The target is the HTH-type transcriptional regulator SinR from Rhodobacterales: MKTTVKSPLRDILARNMRLLRAERGWSQEFLAAEAGVNRTYLSAVERSEQNISLDNIYKIAVALDVPAWTLLQEAKTT

The starting binder is a nanobody, numbered sequentially rather than by an antibody scheme: QVQLQESGGGLVQPGGSLRLSCAASGTIVNMRGMGWYRQAPGKERELVASIGRRGNTYYAESVEGRFTISRDNVKNTLYLQMNSLKPEDTAMYYCRDYLSGSWGQGTQVTVSS

Here is the predicted structure of the unmutated complex.
């Protein structure tokens, strides 16, 4: 059983998703419909509660119209 | 590289209408998310309306029922039809292309009696 390490990527992804939705005025339900994913699942992703698959990251990136790698990018300082 | 040019702004009386256009040029991908934003003097830029890749639309509460966002993928042009204009709609209006992150230079809308 291996469960003791969680990467910071869940929080980075969640923050980027919230920021990009806010810039567009989109609710979680709106983004879920655009991405073709379940709203409850997307909510859990934004609470850093999911070990999300690469393919689901891609669906979200396409819906937001950003390169997928940017969803895992930390915010730059000044 | 995407370049955006807004047009269609002007001076209009309350209750009037305007249609803003945002022409996109450069490397263009059809069926993309875009949005309209506005900034009044002394205020922060605010979201007015946005349209997603699949065509779902969002409107700020202050403009819902009066403004309509639309997109012509053949002309690569984003539109904002603004009806029943009010003095509080006075602002510089900007379009944004989400995929490139680009902003236009803005077009002024002034609503005064």
């Amino acid at each position: 059983m291996k469960t003791t390490v969680k990467s910071p990527l869940r929080d980075i992804l969640a923050r980027n998703m919230r920021l990009l939705r806010a810039e567009r005025g989109w609710s979680q339900e709106f983004l879920a419909a655009e991405a073709g994913v379940n709203r409850t699942y997307l909510s859990a992703v934004e609470r850093s509660e999911q070990n999300i698959s690469l393919d689901n990251i891609y669906k979200i990136a396409v819906a937001l119209d950003v390169p997928a790698w940017t969803l895992l990018q930390e915010a730059k300082t000044t | 590289q995407v370049q955006l040019q807004e047009s269609g702004g002007g001076l209009v009386q309350p209750g009037g209408s305007l249609r803003l256009s945002c022409a996109a040029s450069g490397t263009i991908v059809n069926m993309r998310g875009m949005g309209w934003y506005r900034q009044a003097p002394g205020k922060e830029r605010e979201l007015v309306a946005s349209i997603g890749r699949r065509g779902n639309t969002y409107y700020a509460e202050s403009v819902e029922g009066r403004f309509t966002i639309s997109r012509d993928n053949v002309k690569n042009t984003l539109y904002l039809q603004m009806n029943s204009l009010k003095p509080e709609d006075t602002a510089m209006y900007y379009c944004r292309d989400y995929l490139s992150g680009s902003w236009g230079q803005g077009t002024q809308v002034t609503v005064s009696s």

The site combines helical target residues (Glu23, Arg24, Phe30, Glu34, Val62, Leu64) with loop residues (Gly25, Trp26, Asp65, Val66, Pro67). The binder's CDR2 lies along target Arg24 to Trp26, Phe30, Glu34 and Val62, its CDR3 meets Glu23 and Arg24, and all three CDRs reach Asp65. In the binder's framework, Tyr37 hydrogen-bonds to the backbone of target Glu23, and Leu47 rests against target Arg24.

No experiment stands behind these structures or outcomes; all are computed predictions. Each step makes replacements in the working design, the best binder so far, and is compared with it.

Problem 1. What consequence do Arg54→Pro and Tyr98→Pro have for binding?

Solution. Predicted binding becomes much weaker. Arg54 in CDR2 hydrogen-bonds to target Glu34, and Tyr98 in CDR3 leans on target Arg24. With the prolines, the binder cannot be placed reliably. Proline restricts the backbone and removes its hydrogen-bond donor, which could upset either loop. Neither is kept.

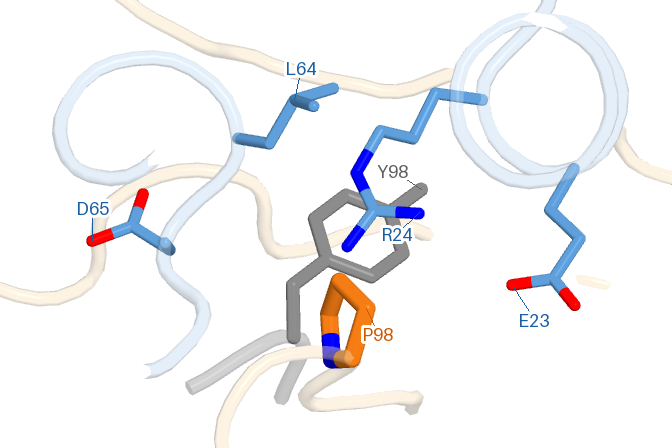
Tyr98→Pro, overlaid on the earlier pose near target Arg24, with the old side chain gray, the new one orange and target residues blue. Dashes in these pictures mark polar contacts in a single prediction; some don't hold up in repeat predictions, and the text doesn't count them.

Problem 2. How would Arg53→Trp change the binder's engagement with the target?

Solution. It greatly weakens modelled engagement. Arg53 in CDR2 forms a salt bridge with target Asp65 and hydrogen-bonds to target Glu34 and the Val62 backbone. The variant has no dependable pose, plausibly because a rigid, neutral ring cannot replace a flexible positive chain between acidic residues. Arg53 stays.

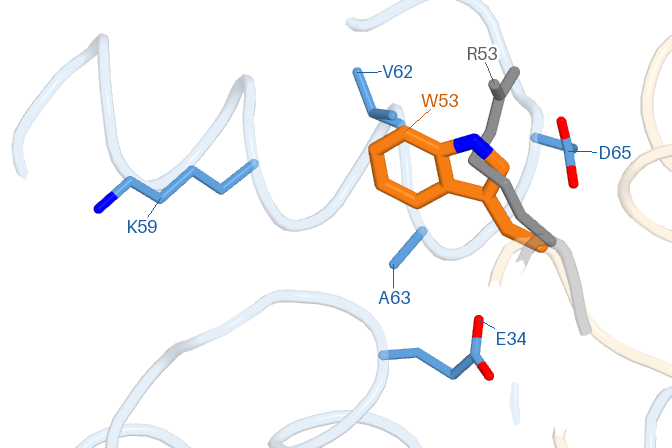
Arg53→Trp, overlaid on the earlier pose near target Glu34, Val62 and Asp65.

Problem 3. Do Gly52→Arg and Thr57→Val leave affinity intact?

Solution. No, predicted affinity drops sharply. In CDR2, Gly52 grazes target Trp26 and Glu34, while Thr57 grazes target Phe30. The variant's placement is uncertain. Arginine may be too large for the space, although this pair cannot separate the two effects. Both are discarded.

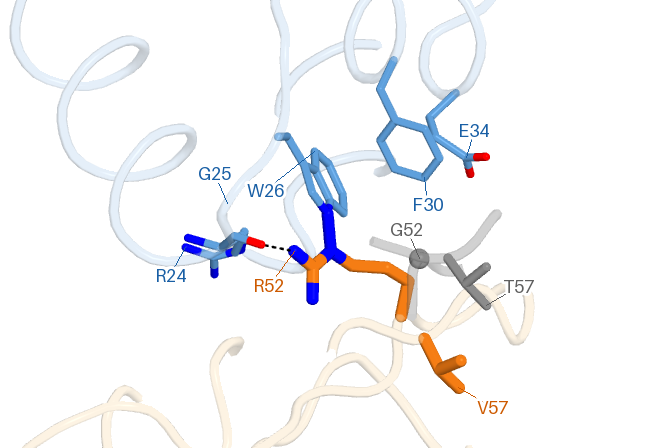
Gly52→Arg and Thr57→Val, with target Trp26, Phe30 and Glu34.

Problem 4. Quick check on Tyr98→Met: gain, loss, or wash?

Solution. A large predicted loss. Tyr98 lies against target Arg24, and with methionine no trustworthy pose emerges. An aromatic ring offers arginine a broad, flat surface that a flexible chain probably cannot match. Tyr98 stays.

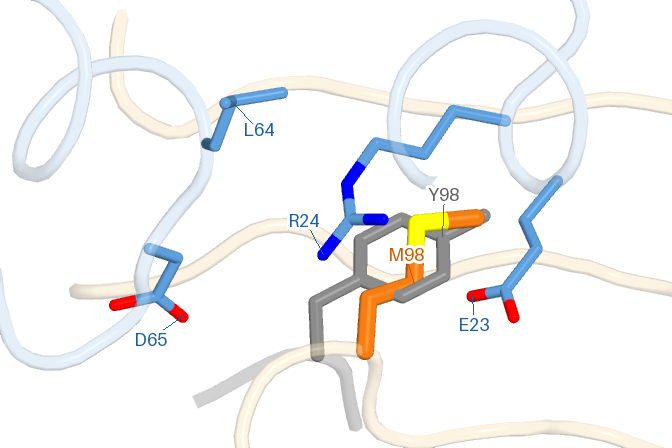
Tyr98→Met, with target Glu23, Arg24, Leu64 and Asp65.

Problem 5. Is the effect of Gly52→Ala on affinity positive, negative, or null?

Solution. Positive, by prediction. Where glycine only skims the surface, alanine nestles against target Trp26, Phe30 and Glu34, so its methyl group appears to fill a small hollow. Elsewhere, binder Leu99 gains contact with target Pro67, while binder Asn56 loses its packing against target Glu34. Ala52 joins the working design.

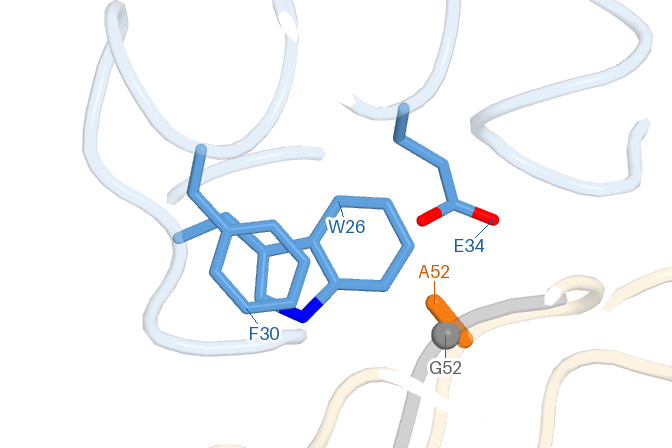
Gly52→Ala, with target Trp26, Phe30 and Glu34.

Problem 6. What do Leu99→Phe and Gly101→Asn, both in CDR3, do to binding?

Solution. Predicted binding becomes stronger. Like leucine, Phe99 covers target Asp65, Val66 and Pro67 and makes a backbone-to-backbone hydrogen bond with Asp65. Position 101 has no lasting target contact before or after. Binder Arg32 now rests on target Asp65, while binder Arg96 nears the like-charged target Arg24. These shifts do not clearly explain the gain. Both replacements are carried forward.

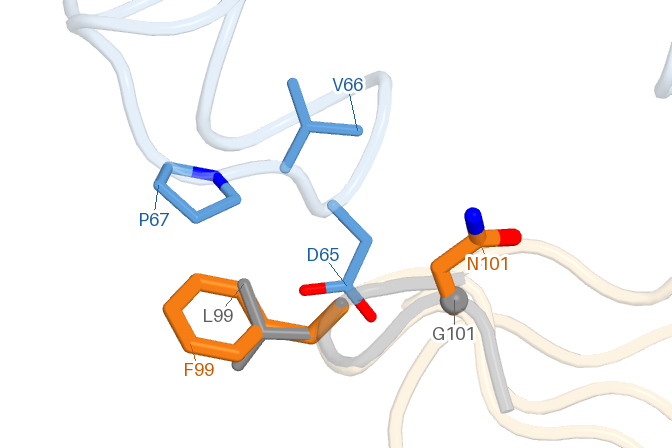
Leu99→Phe and Gly101→Asn, with target Asp65, Val66 and Pro67.

Problem 7. How would Arg54→Lys change engagement?

Solution. It leaves modelled engagement about the same. Arginine here lies against target Glu34; lysine does too, and adds hydrogen bonding that involves the backbone. Either long, positive chain seems to suit this acidic neighbor. The working design retains Arg54.

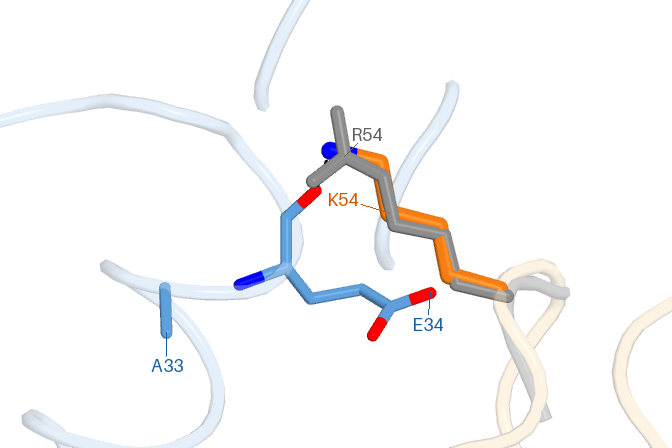
Arg54→Lys, with target Ala33 and Glu34.

Problem 8. Does the reversal Phe99→Leu leave affinity intact?

Solution. Yes, predicted affinity is essentially intact. Leucine keeps the backbone hydrogen bond and the cover over target Asp65 to Pro67, while binder Arg53 takes over from Arg32 in packing against Asp65. The ring thus seems dispensable, and the gain in step 6 may owe something to Asn101, though no contact shows how. Phe99 stays.

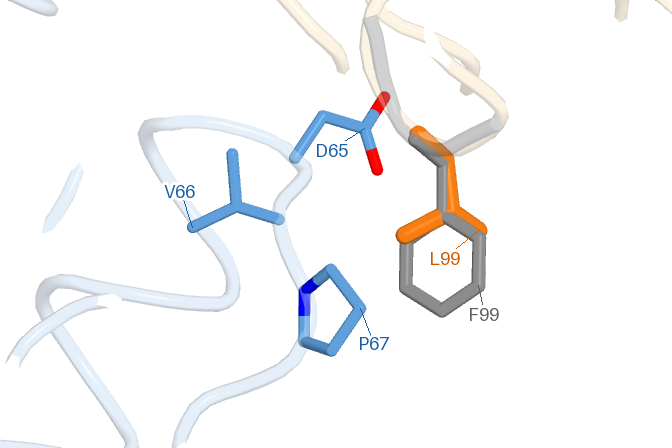
Phe99→Leu, with target Asp65, Val66 and Pro67.

Problem 9. Tyr58→Gln with Arg96→Ala: gain, loss, or wash?

Solution. A predicted loss. In CDR2, Tyr58 rests on target Gly25, whereas glutamine touches Trp26 and Phe30 instead. In CDR3, Ala96 loses steady contact, giving up both the salt bridge to target Glu23 and the unfavorable closeness to target Arg24. Either replacement, or their combination, could be responsible. Neither is kept.

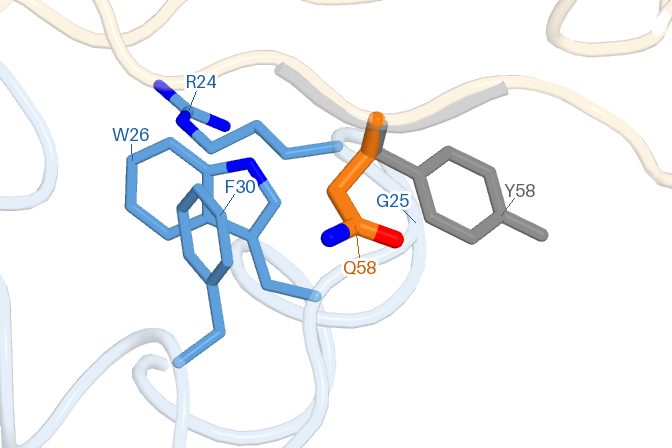
Tyr58→Gln, with target Gly25, Trp26 and Phe30.

Problem 10. Is the effect of Gly33→Ala positive, negative, or null?

Solution. The predicted effect is positive. This CDR1 position keeps its backbone hydrogen bond to target Asp65 and now also presses against that residue. The methyl group probably fills spare room and may steady the loop. Binder Arg53 again displaces Arg32 in packing against Asp65. Among like charges, binder Arg96 leaves target Arg24, but binder Asp97 approaches target Asp65. Ala33 joins the working design.

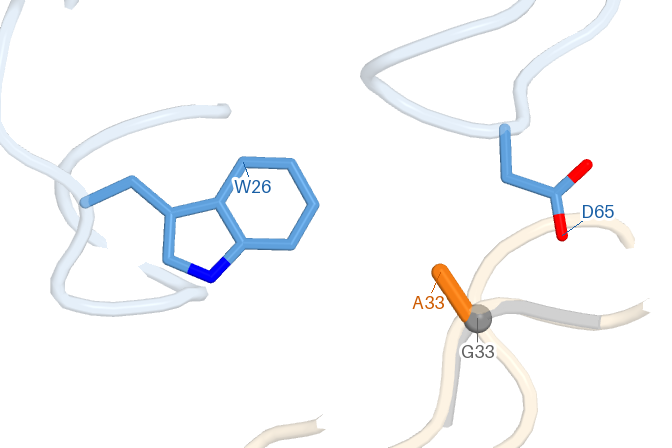
Gly33→Ala, with target Trp26 and Asp65.

Problem 11. What consequence does Phe99→Val have for binding?

Solution. Predicted binding becomes much weaker. Valine still touches target Asp65 but loses the backbone hydrogen bond and the reach to Val66 and Pro67. The salt bridge from binder Arg32 to Asp65 also goes, as does the backbone bond from binder Arg53 to target Glu34. Short and branched close to the backbone, valine apparently cannot sit as leucine and phenylalanine do. Phe99 stays.

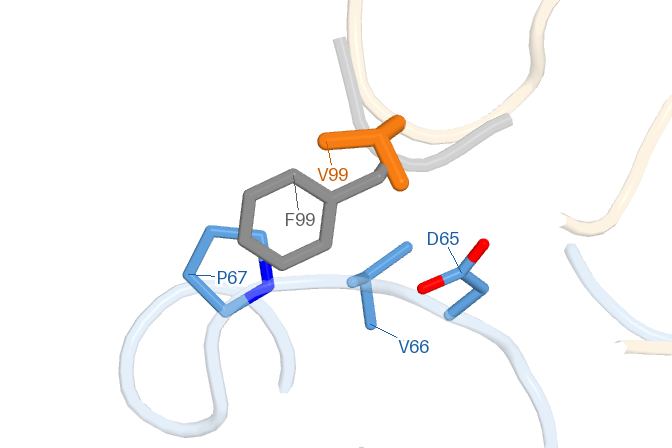
Phe99→Val, with target Asp65, Val66 and Pro67.

Problem 12. How would Tyr58→Ala change engagement?

Solution. Modelled engagement hardly changes. The ring's contact with target Gly25 gives way to faint contact with Arg24 through Trp26 and with Phe30. The ring evidently contributes little, and the working design stays as it is.

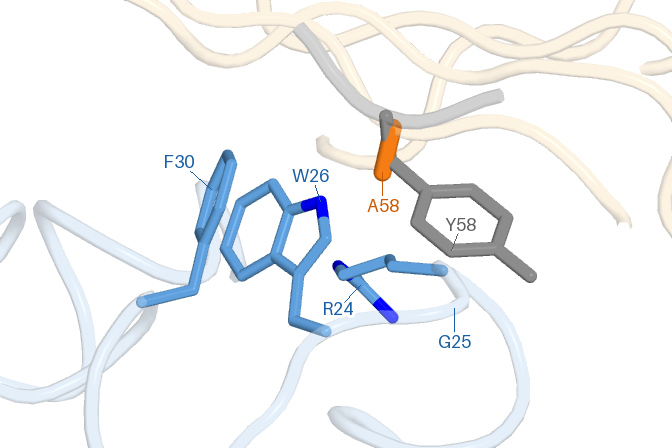
Tyr58→Ala, with target Arg24, Gly25, Trp26 and Phe30.

Problem 13. Does Arg96→Leu leave affinity intact?

Solution. Yes, predicted affinity holds. Leucine gives up the salt bridge and only brushes target Glu23, while binder Tyr98 gains contact with that residue. The charge pair appears optional, so its removal alone is a poor explanation for step 9. Arg96 is retained.

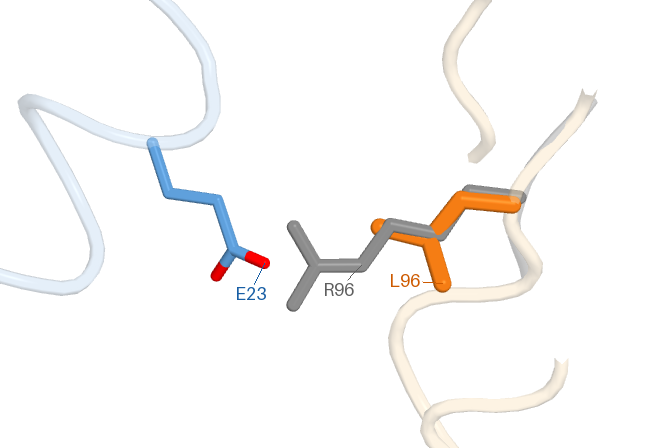
Arg96→Leu, with target Glu23.

Problem 14. Quick check on Ala52→Arg: gain, loss, or wash?

Solution. A large predicted loss. Alanine fits against target Trp26, Phe30 and Glu34, whereas the arginine variant has no reliable pose. Crowding likely outweighs any attraction to Glu34, which would also be enough to explain step 3. Ala52 stays.

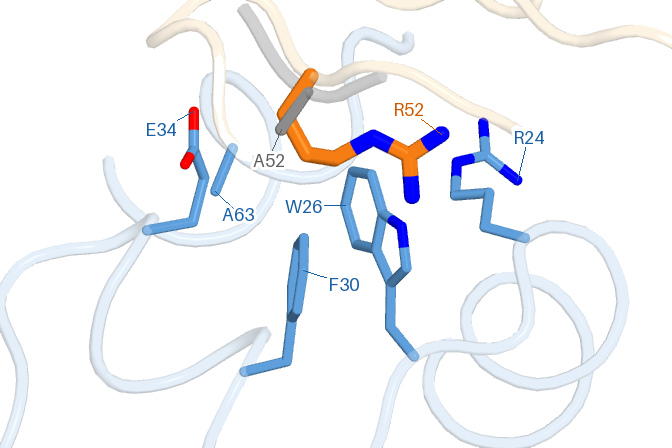
Ala52→Arg, overlaid on the earlier pose near target Trp26, Phe30 and Glu34.

Problem 15. Is the effect of Ala33→Leu positive, negative, or null?

Solution. Strongly negative, by prediction. Leucine keeps the contacts with target Asp65 and extends to target Arg24 and Trp26. However, binder Ser50 loses its hydrogen bonds to Trp26 and the Arg24 backbone, and binder Arg53 no longer lies against Asp65. The extra bulk seems to gain contact by disrupting its neighbors. Ala33 stays.

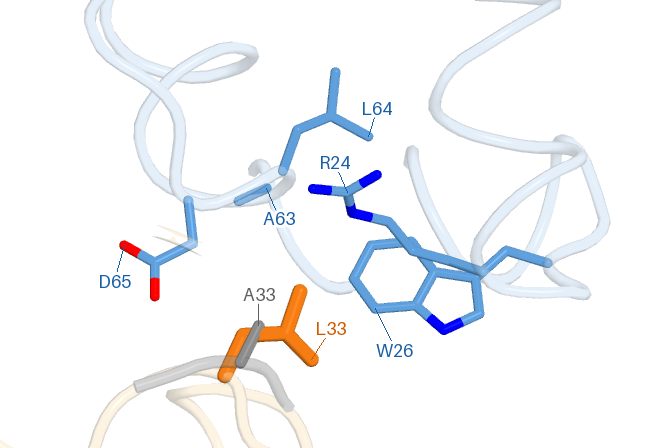
Ala33→Leu, with target Arg24, Trp26 and Asp65.

Problem 16. What do Arg53→Tyr and Asn56→Val do to binding?

Solution. Predicted binding becomes much weaker. Tyr53 loses the salt bridge to target Asp65 and the backbone bond to target Glu34, making only glancing contact with Glu34 and Val62. Val56 still touches target Phe30 but lacks asparagine's hydrogen bond to Glu34. Stripping polar partners from the target's acidic residues is a likely cause, consistent with step 2, but the blame cannot be divided. Both are discarded.

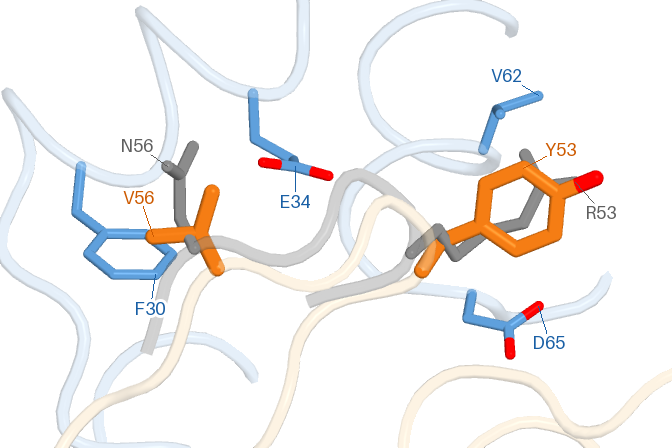
Arg53→Tyr and Asn56→Val, with target Phe30, Glu34, Val62 and Asp65.

Problem 17. How would Tyr58→Arg change engagement?

Solution. It leaves modelled engagement roughly unchanged. Contact moves from target Gly25 to Trp26 and Phe30. Binder Arg53 and Arg54 lose their backbone bonds to target Glu34, while Arg54 gains a hydrogen bond to the backbone of the target's Ala33. Position 58 appears to tolerate very different side chains. Tyr58 is retained.

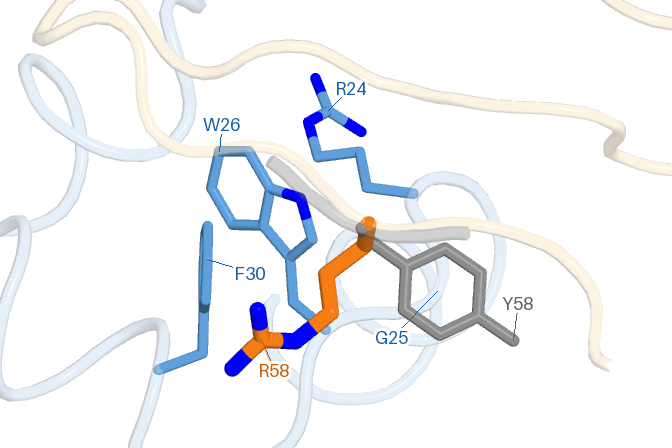
Tyr58→Arg, with target Gly25, Trp26 and Phe30.

Problem 18. Does Ala52→Ser leave affinity intact?

Solution. Yes, predicted affinity is about the same. Serine keeps alanine's contacts with target Trp26, Phe30 and Glu34 and adds a hydrogen bond to Glu34. Binder Arg53 and Arg54 rearrange as in step 17, perhaps offsetting the new bond. Size seems to matter more here than polarity. Ala52 stays.

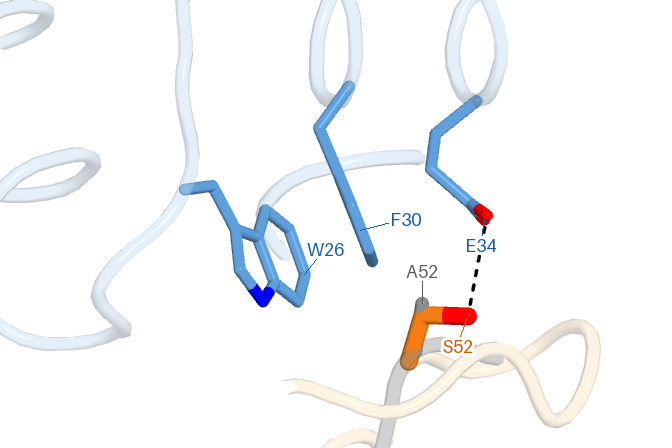
Ala52→Ser, with target Trp26, Phe30 and Glu34.

Problem 19. Ile51→Met: gain, loss, or wash?

Solution. A predicted wash. At this CDR2 position both side chains make only marginal contact with target Trp26, so exchanging one hydrophobic residue for another probably alters little at the interface. Ile51 is retained.

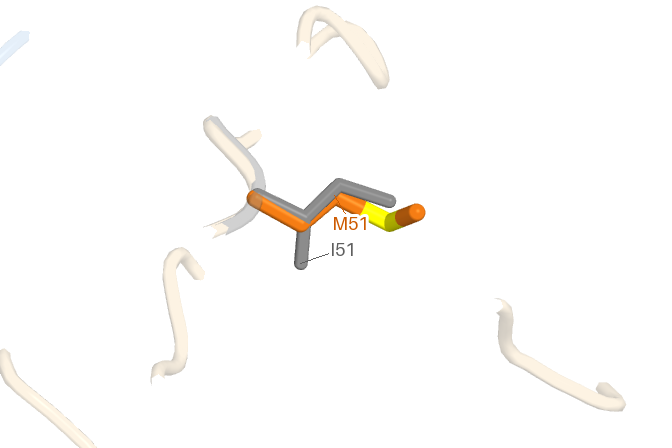
Ile51→Met, with no target residue close enough to be drawn.

The best design overall carries Gly33→Ala, Gly52→Ala, Leu99→Phe and Gly101→Asn. It has a confidently modelled interface and is predicted to bind far better than the starting nanobody.

Its sequence is: QVQLQESGGGLVQPGGSLRLSCAASGTIVNMRAMGWYRQAPGKERELVASIARRGNTYYAESVEGRFTISRDNVKNTLYLQMNSLKPEDTAMYYCRDYFSNSWGQGTQVTVSS

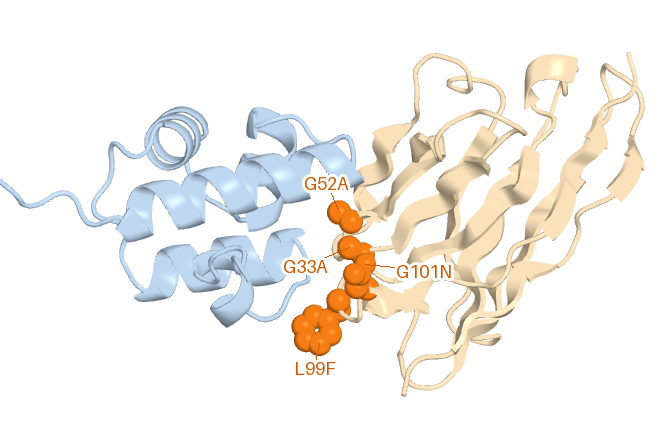
The final complex, with the target pale blue, the binder pale orange and the side chains that differ from the start as orange spheres.

Against this target, the predictions favor small side chains in the tight spots: alanine at binder position 33, beside target Asp65, and alanine or serine at 52, against target Trp26, Phe30 and Glu34. They also favor Arg53 for its salt bridge to target Asp65, Tyr98 against target Arg24, and leucine or phenylalanine at 99 to cover target Asp65 to Pro67 while keeping the backbone hydrogen bond. The hydrogen bonds from binder Ser50 and Asn56 look worth preserving, though neither is tested alone. Asn101 accompanies a gain without a clear structural role.

There is more freedom at binder positions 51, 54, 58 and 96, where the single replacements tried change little, although altering 58 and 96 together carries a predicted cost. The modelled results argue against bulk at 33 or 52, an aromatic ring at 53, methionine at 98, valine at 99, and the proline pair at 54 and 98.